The target was a disease resistance R13L4/SHOC-2-like LRR domain-containing protein from Amphimedon queenslandica.

Target sequence: MVYCMVQYNELRCLPNNVIKLDKLSKIFASYNKLQCLPVDIGQLTNLQYLNISHNSLTVLPHSITSLSHLEELDVSGNSLGALPDGLERLTVLRTFNLSENRLNKIPPNLGEMRNLTKLSLSENKLKALPPLVGLERITEIDLSQNQLNEFPIIRPGKTLK

Starting binder sequence: MPKDYRAILIRDDGSPIIITFRADDEEDARRLARKQADAGFDVYVFDTETGELILALEAPSRRRRR

Computed backbone of the complex, before any changes:
């Protein structure tokens, strides 16, 4: 297991050579001043854990959807206003923390992340959510501190009678 | 005043989904959560500050004929 541990610093970007460390399994970069991620971060195809919480990100690069082994993604405490399309390509993602951002909508394909067990959307600006009927393994959703008038549509399971 | 509530939604197989959400008051929290029973969940809602159970519903399909 190869880790990159740079949390609690004042980095404005990850080291340029990080995307060449193709054996990286975990990146801990929380509590920095990151304004962007490398556009080619998706080249880290062995990455299982990415914590970039409490930074200054406004966007996630589209290539993040190429992290096909990613099990945990924490982008909480940033300034994200939107999410990239194609998040359903994160087929083994189990934990997704989007809390404390500036999101006003969620892409519909988030509802197809079948292995997701924990989803935090707290402290955003959401007024509605897409159907979440494909979240077959979900055990925990935090929707607090948004502007929602309705719960999202969640099905009890695929064996309905 | 708006505050946080916790809903526990029980699937057909007995596994829970825990949803933390904000509602304007207890009646609003009940309104939001009751719809989940119609979708097929047993529903339990708690006030997160007091721990008080404010709603307990069985799914209609489980009460009737099942």
């Amino acid at each position: 297991m190869v880790y990159c541990m740079v949390q609690y610093n004042e980095l404005r970007c990850l080291p340029n050579n990080v995307i060449k460390l193709d054996k990286l399994s975990k990146i801990f970069a929380s509590y920095n001043k990151l304004q962007c991620l490398p556009v080619d971060i998706g080249q880290l195809t062995n990455l299982q854990y990415l914590n970039i919480s409490h930074n200054s990100l406004t966007v996630l690069p589209h290539s993040i959807t190429s992290l096909s082994h990613l099990e945990e993604l924490d982008v909480s405490g940033n300034s994200l206003g939107a999410l990239p399309d194609g998040l359903e390509r994160l087929t083994v993602l189990r934990t997704f923390n989007l809390s404390e951002n500036r999101l006003n909508k969620i892409p519909p394909n988030l509802g197809e992340m079948r292995n997701l067990t924990k989803l935090s959307l707290s402290e955003n600006k959401l007024k509605a959510l897409p159907p979440l009927v494909g979240l077959e393994r979900i055990t925990e959703i935090d929707l607090s501190q948004n502007q929602l008038n309705e719960f999202p549509i969640i099905r009890p399971g695929k064996t309905l009678k | 005043m708006p505050k946080d509530y916790r809903a526990i939604l029980i699937r057909d197989d007995g596994s829970p989904i825990i949803i933390t959400f904000r509602a304007d008051d207890e009646e609003d929290a009940r309104r939001l959560a009751r719809k989940q029973a119609d979708a097929g969940f047993d529903v339990y809602v708690f006030d997160t500050e007091t721990g008080e159970l404010i709603l307990a519903l069985e799914a209609p399909s489980r009460r009737r004929r099942r």

All structures and binding outcomes reported here were computed, and none was measured experimentally.

## Round 1: Gln36Tyr

Gln36, in the binder's first helix, lay against target Phe151. In the Gln36Tyr variant, the predicted interaction with the target was essentially preserved, and the starting design remained the parent.

The tyrosine kept the Phe151 contact, reached target Ile154 and hydrogen-bonded to the backbone of target Pro152. Binder Ile19, however, lost touch with Phe151, which may have offset these gains.

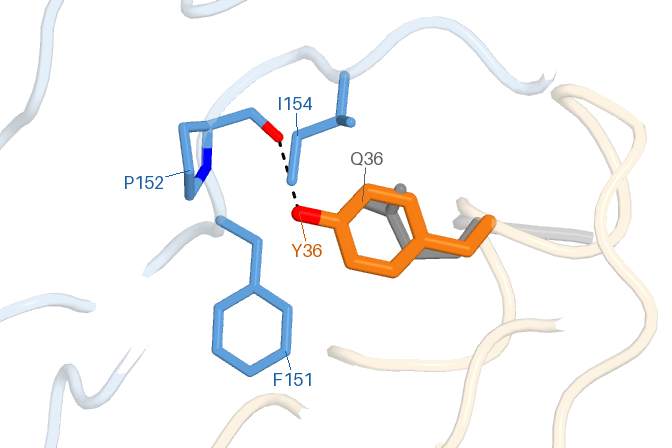
Gln36Tyr with target Phe151, Pro152 and Ile154, showing the old side chain in gray, the new one in orange and target residues in blue. Dashes in these pictures mark polar contacts in a single prediction; the text follows the consensus of the predictions, so the two can differ.

## Round 2: Ile17Ser, Thr20Ser, Leu32Asp

On the binder's second strand, Ile17 rested on target Ile138 and Thr139, while Thr20 touched target Asp142 and formed backbone hydrogen bonds with Ile141, Leu143 and Ser144. Leu32, in the first helix, met target Glu150 and Phe151. Predicted recognition of the target was far poorer than in the parent, which was kept.

The variant could not be placed reliably on the target. Serine favors strands less than isoleucine or threonine, and Asp32 would bring negative charge near Glu150, but these possible causes were not separated.

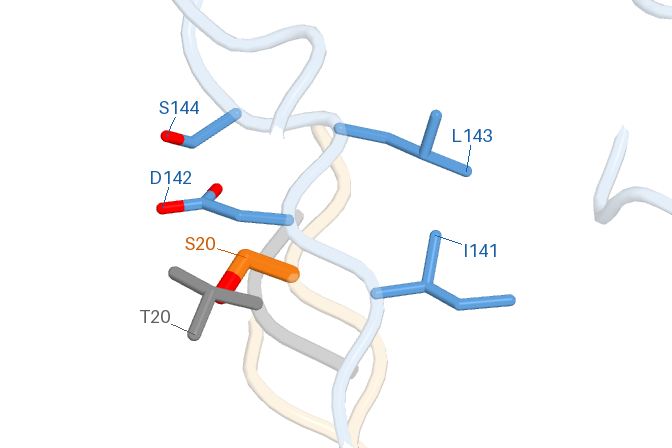
Thr20Ser with target Ile141, Asp142, Leu143 and Ser144.

## Round 3: Asp12Glu, Arg22Thr, Gln36Tyr

Binder loop residue Asp12 grazed target Pro156, Arg22 on the second strand leaned on target Gln145, and Gln36 contacted target Phe151. With these mutations, the modelled association improved greatly, and all three were carried forward.

Glu12 made a backbone hydrogen bond with Pro156, and Thr22 bonded to the backbone of Gln145. Tyr36 behaved as in round 1, again at the expense of the Ile19 contact with Phe151. Because the tyrosine alone had been neutral, the gain probably required at least one of the other mutations.

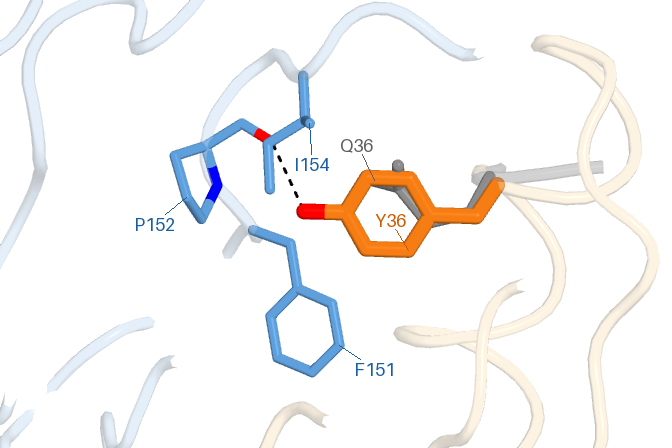
Gln36Tyr with target Phe151, Pro152 and Ile154.

## Round 4: Leu32Ala

Binder Leu32 sat against target Glu150 and Phe151. With Leu32Ala, the binder's computed hold on the target loosened sharply, and the mutation was discarded.

Alanine reached only Phe151. Elsewhere, binder Tyr36 lost target Ile154, and binder Asp13 lost a hydrogen bond to the backbone of target Thr159. The leucine's nonpolar bulk probably both filled this part of the interface and kept the helix seated.

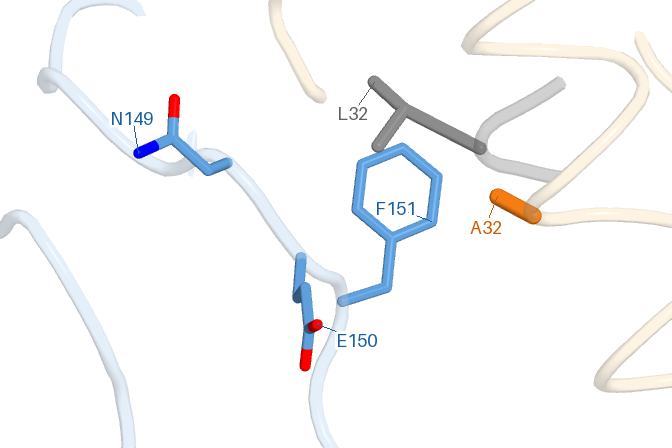
Leu32Ala with target Asn149, Glu150 and Phe151.

## Round 5: Glu12Arg, Phe21Trp, Ala39Met

Binder Glu12 was backbone-bonded to target Pro156, which Ala39 in the first helix only brushed. Phe21, on the second strand, lay against target Phe151. The variant showed poorer predicted binding and was not retained.

Arg12 kept the backbone bond and added target Gly157, but Trp21 left Phe151 and Met39 made only glancing contacts. Binder Ile19 lost target Leu143, Leu32 lost target Glu150, and Asp13 lost its bond to target Thr159. The larger tryptophan may have disturbed the nonpolar cluster, although it was not tested alone.

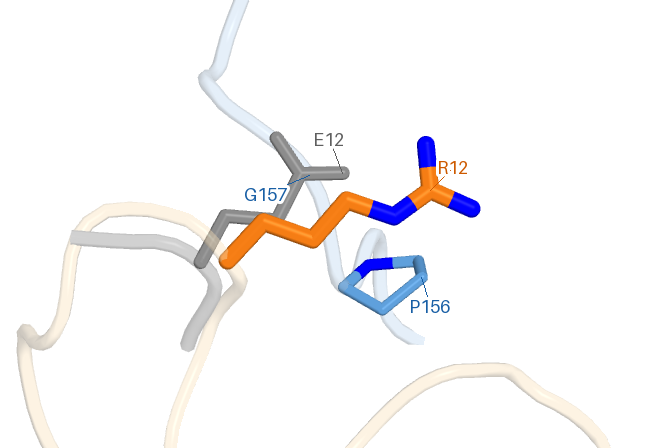
Glu12Arg with target Pro156 and Gly157.

## Round 6: Thr20Arg

Binder Thr20 paired through its backbone with target Ile141, Leu143 and Ser144, and touched Asp142. In the Thr20Arg variant, the modelled interaction was strengthened, and this design became the parent.

Arginine preserved these contacts and added a salt bridge to Asp142. A long, positive side chain probably suited this acidic face of the target strand, adding attraction without disrupting the pairing.

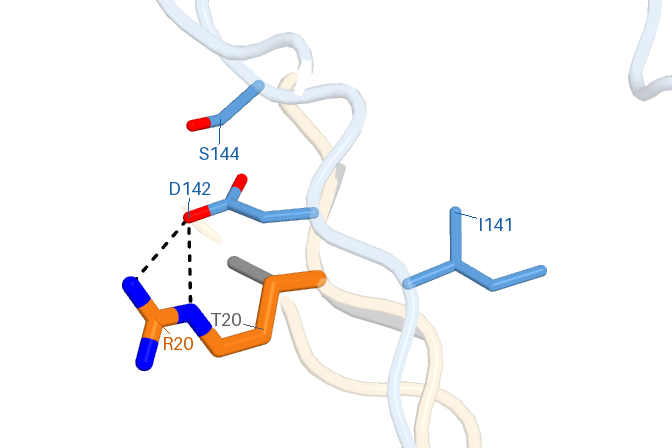
Thr20Arg with target Ile141, Asp142 and Ser144.

## Round 7: Ile19Leu, Ala39Gln

Ile19, on the binder's second strand, contacted target Leu143, and binder Ala39 lightly touched target Pro156. Predicted recognition was about equal to that of the parent, so neither mutation was adopted in this round.

Leu19 extended to target Ile141 and Phe151, and binder Ile17 also gained Ile141. Gln39 met target Ile153 and hydrogen-bonded to the backbones of Ile154 and Arg155. Meanwhile, binder Arg20 lost its salt bridge to target Asp142 and binder Phe41 lost Pro156, so gains and losses may have cancelled.

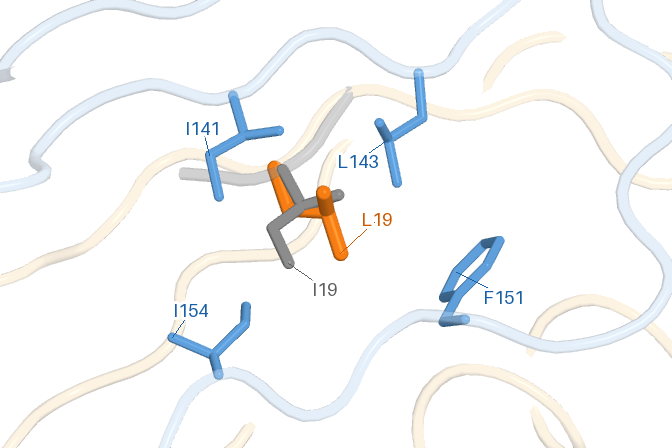
Ile19Leu with target Ile141, Leu143, Phe151 and Ile154.

## Round 8: Arg31Lys, Leu32Phe, Gly40Ser

In the binder's first helix, Arg31 bonded to the backbone of target Asn149 and formed a salt bridge with Glu150, while Leu32 contacted Glu150 and Phe151. Binder loop residue Gly40 skimmed target Pro156. The computed association deteriorated, and the parent stood.

Lys31 found no lasting partner, Phe32 exchanged Glu150 for Asn149, and Ser40 settled against Pro156. The bridge from binder Arg20 to target Asp142 also disappeared. Lysine kept the charge but perhaps lacked arginine's reach and bonding geometry, though the other mutations could have contributed.

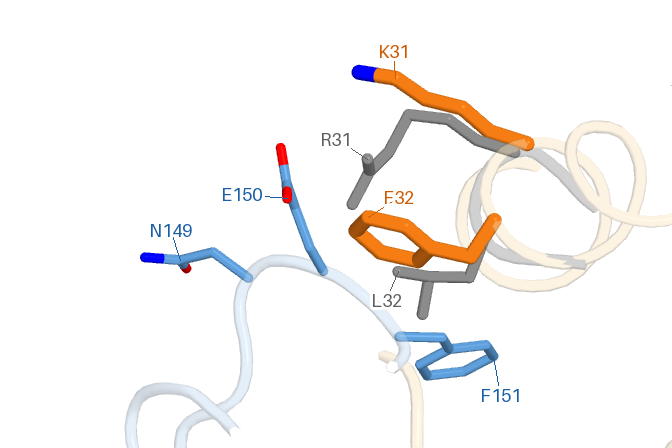
Leu32Phe and Arg31Lys with target Asn149, Glu150 and Phe151.

## Round 9: Asp4Asn, Arg11Asn, Phe41Met

On the binder's first strand, Asp4 grazed target Ser144 and Arg11 hydrogen-bonded to the backbone of target Ile138. Binder loop residue Phe41 covered target Ile154, Arg155 and Pro156. With these mutations, the predicted hold on the target loosened, and none was kept.

Asn4 remained marginal, Asn11 touched Pro156 but lost the Ile138 bond, and Met41 made only faint contacts. Binder Glu12 gained a hydrogen bond to target Thr159, while Arg20 lost its bridge to target Asp142. Shortening residue 11 and removing the ring at 41 were both plausible causes.

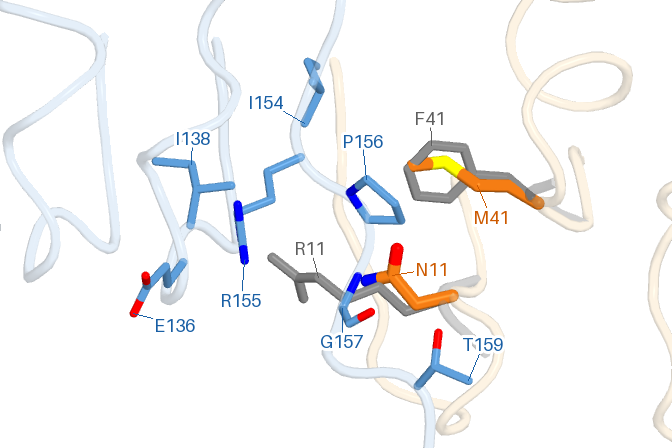
Arg11Asn and Phe41Met with nearby target residues, including Ile138, Ile154, Arg155 and Pro156.

## Round 10: Thr22Leu

Binder Thr22 nestled against target Ser144 and Gln145 and hydrogen-bonded to the Gln145 backbone. The Thr22Leu variant showed much poorer predicted binding and was dropped.

No dependable binding geometry emerged. Size alone seemed an unlikely cause, since the larger arginine had been accommodated in the starting design. More probably, a purely nonpolar side chain was unsuited to this polar target loop.

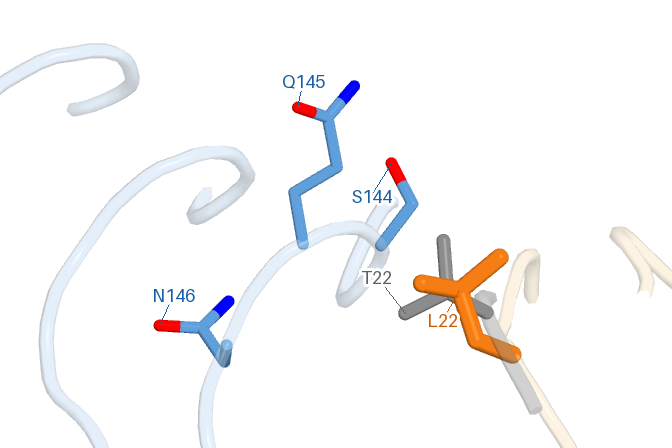
Thr22Leu with target Ser144, Gln145 and Asn146.

## Round 11: Lys35Pro, Ala39Gln

In the parent's first helix, Lys35 had only slight contact with target Glu150, as did Ala39 with target Pro156. The variant's computed interaction with the target was strengthened, and both mutations entered the parent.

Pro35 made no persistent target contact. Gln39 again lay against target Ile153 and bonded to the Ile154 and Arg155 backbones, while binder Phe41 lost Pro156. The glutamine amide suited these exposed backbone groups, but the same bonds had brought no net gain in round 7. Proline, which often bends helices, may therefore have contributed indirectly.

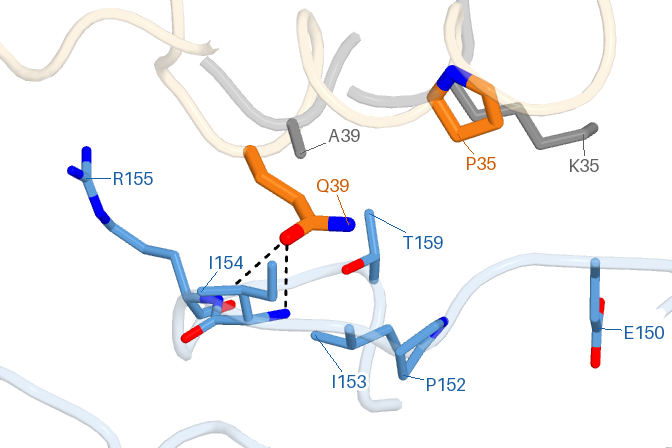
Ala39Gln and Lys35Pro with nearby target residues, including Glu150, Ile153, Ile154 and Arg155.

## Round 12: Ile18Tyr, Arg31Gln

Ile18, on the binder's second strand, paired through its backbone with target Thr139 and Ile141. Binder Arg31 bonded to the backbone of target Asn149. Modelled recognition was poorer than in the parent, which was retained.

Tyr18 preserved the pairing, whereas Gln31 had no stable target contact. As in round 8, the decline coincided with loss of the Asn149 bond, suggesting a role for arginine without isolating it.

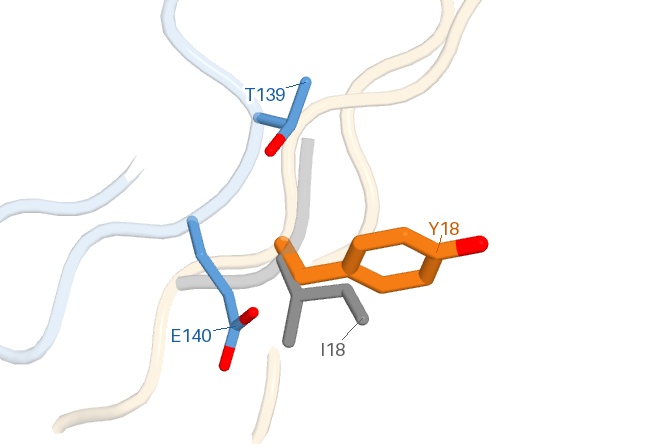
Ile18Tyr with target Thr139 and Glu140.

## Round 13: Leu9Ala, Arg11Lys

On the binder's first strand, Leu9 brushed target Ile154. Arg11 bonded to the backbone of target Ile138, despite lying near the positive charge of target Arg155. With these mutations, the predicted association deteriorated markedly, and both were rejected.

Neither new residue engaged the target consistently. Binder Gln39 lost its bonds to target Ile154 and Arg155, and Ile19 lost target Leu143, although Ile18 gained target Glu140. Lysine may have been unable to replace arginine's hydrogen bond, and the smaller alanine may have left neighboring residues unsupported.

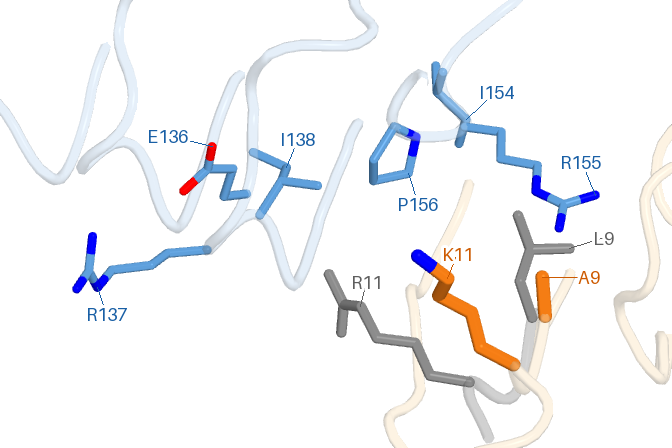
Arg11Lys and Leu9Ala with nearby target residues, including Ile138, Ile154 and Arg155.

## Round 14: Ile19Leu, Ala59Ser

Binder Ile19 rested on target Leu143, while Ala59, in a binder loop, had no regular contact with the target. The computed hold on the target was practically unchanged, and the parent was kept.

Leu19 again added target Ile141 and Phe151, but binder Arg20 lost its backbone bond to target Ser144. Ser59 remained unengaged. Together with round 7, this suggested that either leucine or isoleucine could serve at position 19.

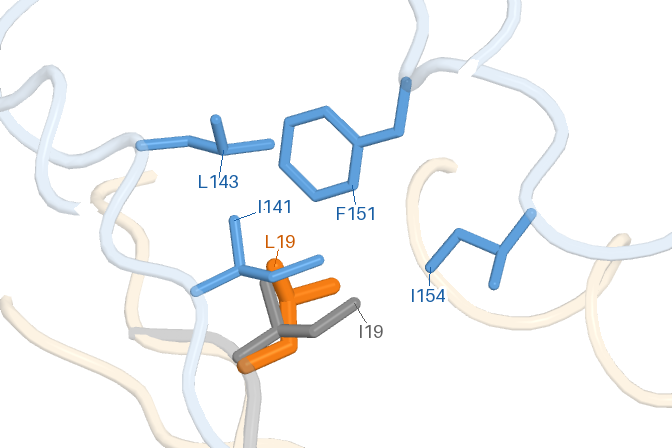
Ile19Leu with target Ile141, Leu143, Phe151 and Ile154.

## Round 15: Ile17Ser, Ile18Thr, Phe41Trp

Binder Ile17 contacted target Ile138, Ile18 was backbone-paired with target Thr139 and Ile141, and Phe41 lay over target Ile154 and Arg155. The variant showed far poorer predicted binding and was set aside.

Its placement on the target was uncertain, as in round 2, which also included Ile17Ser. Losing nonpolar contact with Ile138 was thus a plausible shared cause, though both variants carried other mutations.

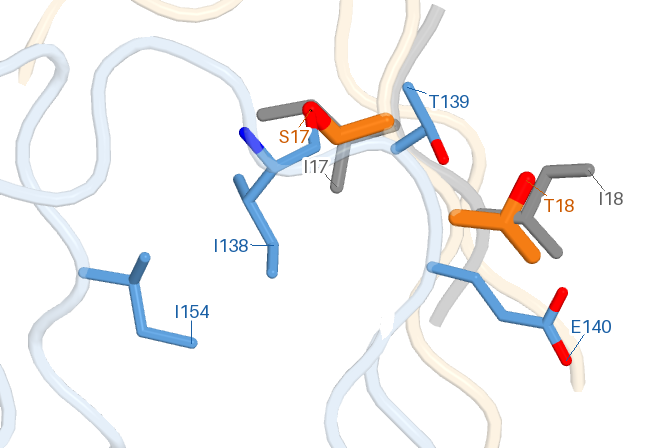
Ile18Thr and Ile17Ser with target Ile138, Thr139, Glu140 and Ile154.

## Round 16: Pro16Glu

Pro16, on the binder's second strand, only skirted target Ile138 and Thr139. In the Pro16Glu variant, the modelled interaction was largely preserved, and the parent was not replaced.

Glutamate stayed just as peripheral, which probably explained why the added charge mattered little.

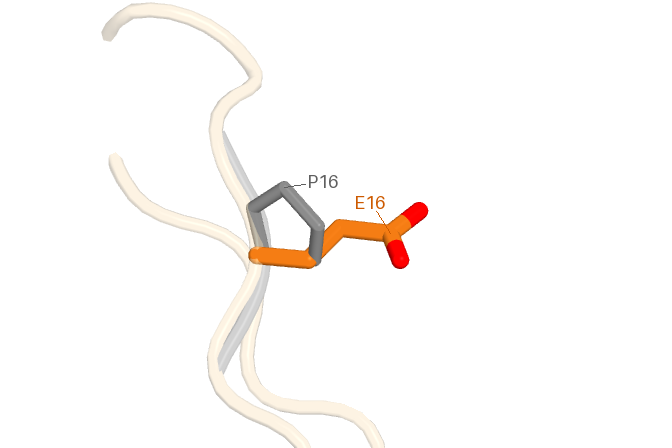
Pro16Glu, with no target residue near enough to be drawn.

## Final design and target preferences

The best design came from round 11 and carried Asp12Glu, Thr20Arg, Arg22Thr, Lys35Pro, Gln36Tyr and Ala39Gln. It was predicted to bind far better than the starting design, with a confidently modelled interface.

Final binder sequence: MPKDYRAILIREDGSPIIIRFTADDEEDARRLARPYADQGFDVYVFDTETGELILALEAPSRRRRR

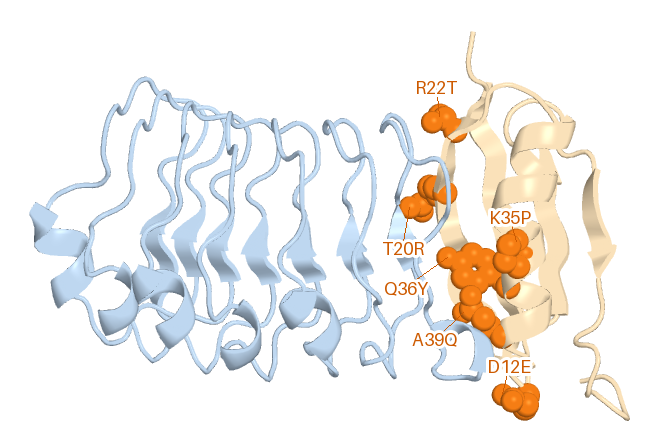
The final complex, with the target in pale blue, the binder in pale orange and side chains that differ from the start as orange spheres.

The predictions favored a binder strand paired with the target backbone from Thr139 to Ser144. Along it, they favored nonpolar residues at 17, 19 and 21, facing target Ile138, Leu143 and Phe151, and threonine at 22. Arginine suited position 20, between acidic target residues, and bridged to Glu140 in the final model.

In the helix, Leu32 was favored against target Phe151, with Tyr36 alongside. Evidence from combined mutations also supported binder Arg11, Arg31 and Gln39 as hydrogen-bond donors to the target backbone, and Glu12 and Phe41 beside target Arg155, where Glu12 formed a salt bridge in the final model. Pro35 had no clear direct role.

The clearest changes to avoid were shrinking Leu32 to alanine and replacing Thr22 with leucine. Less certainly, the predictions disfavored serine at 17, tryptophan at 21 and shorter substitutes for Arg11 or Arg31, even positively charged lysine.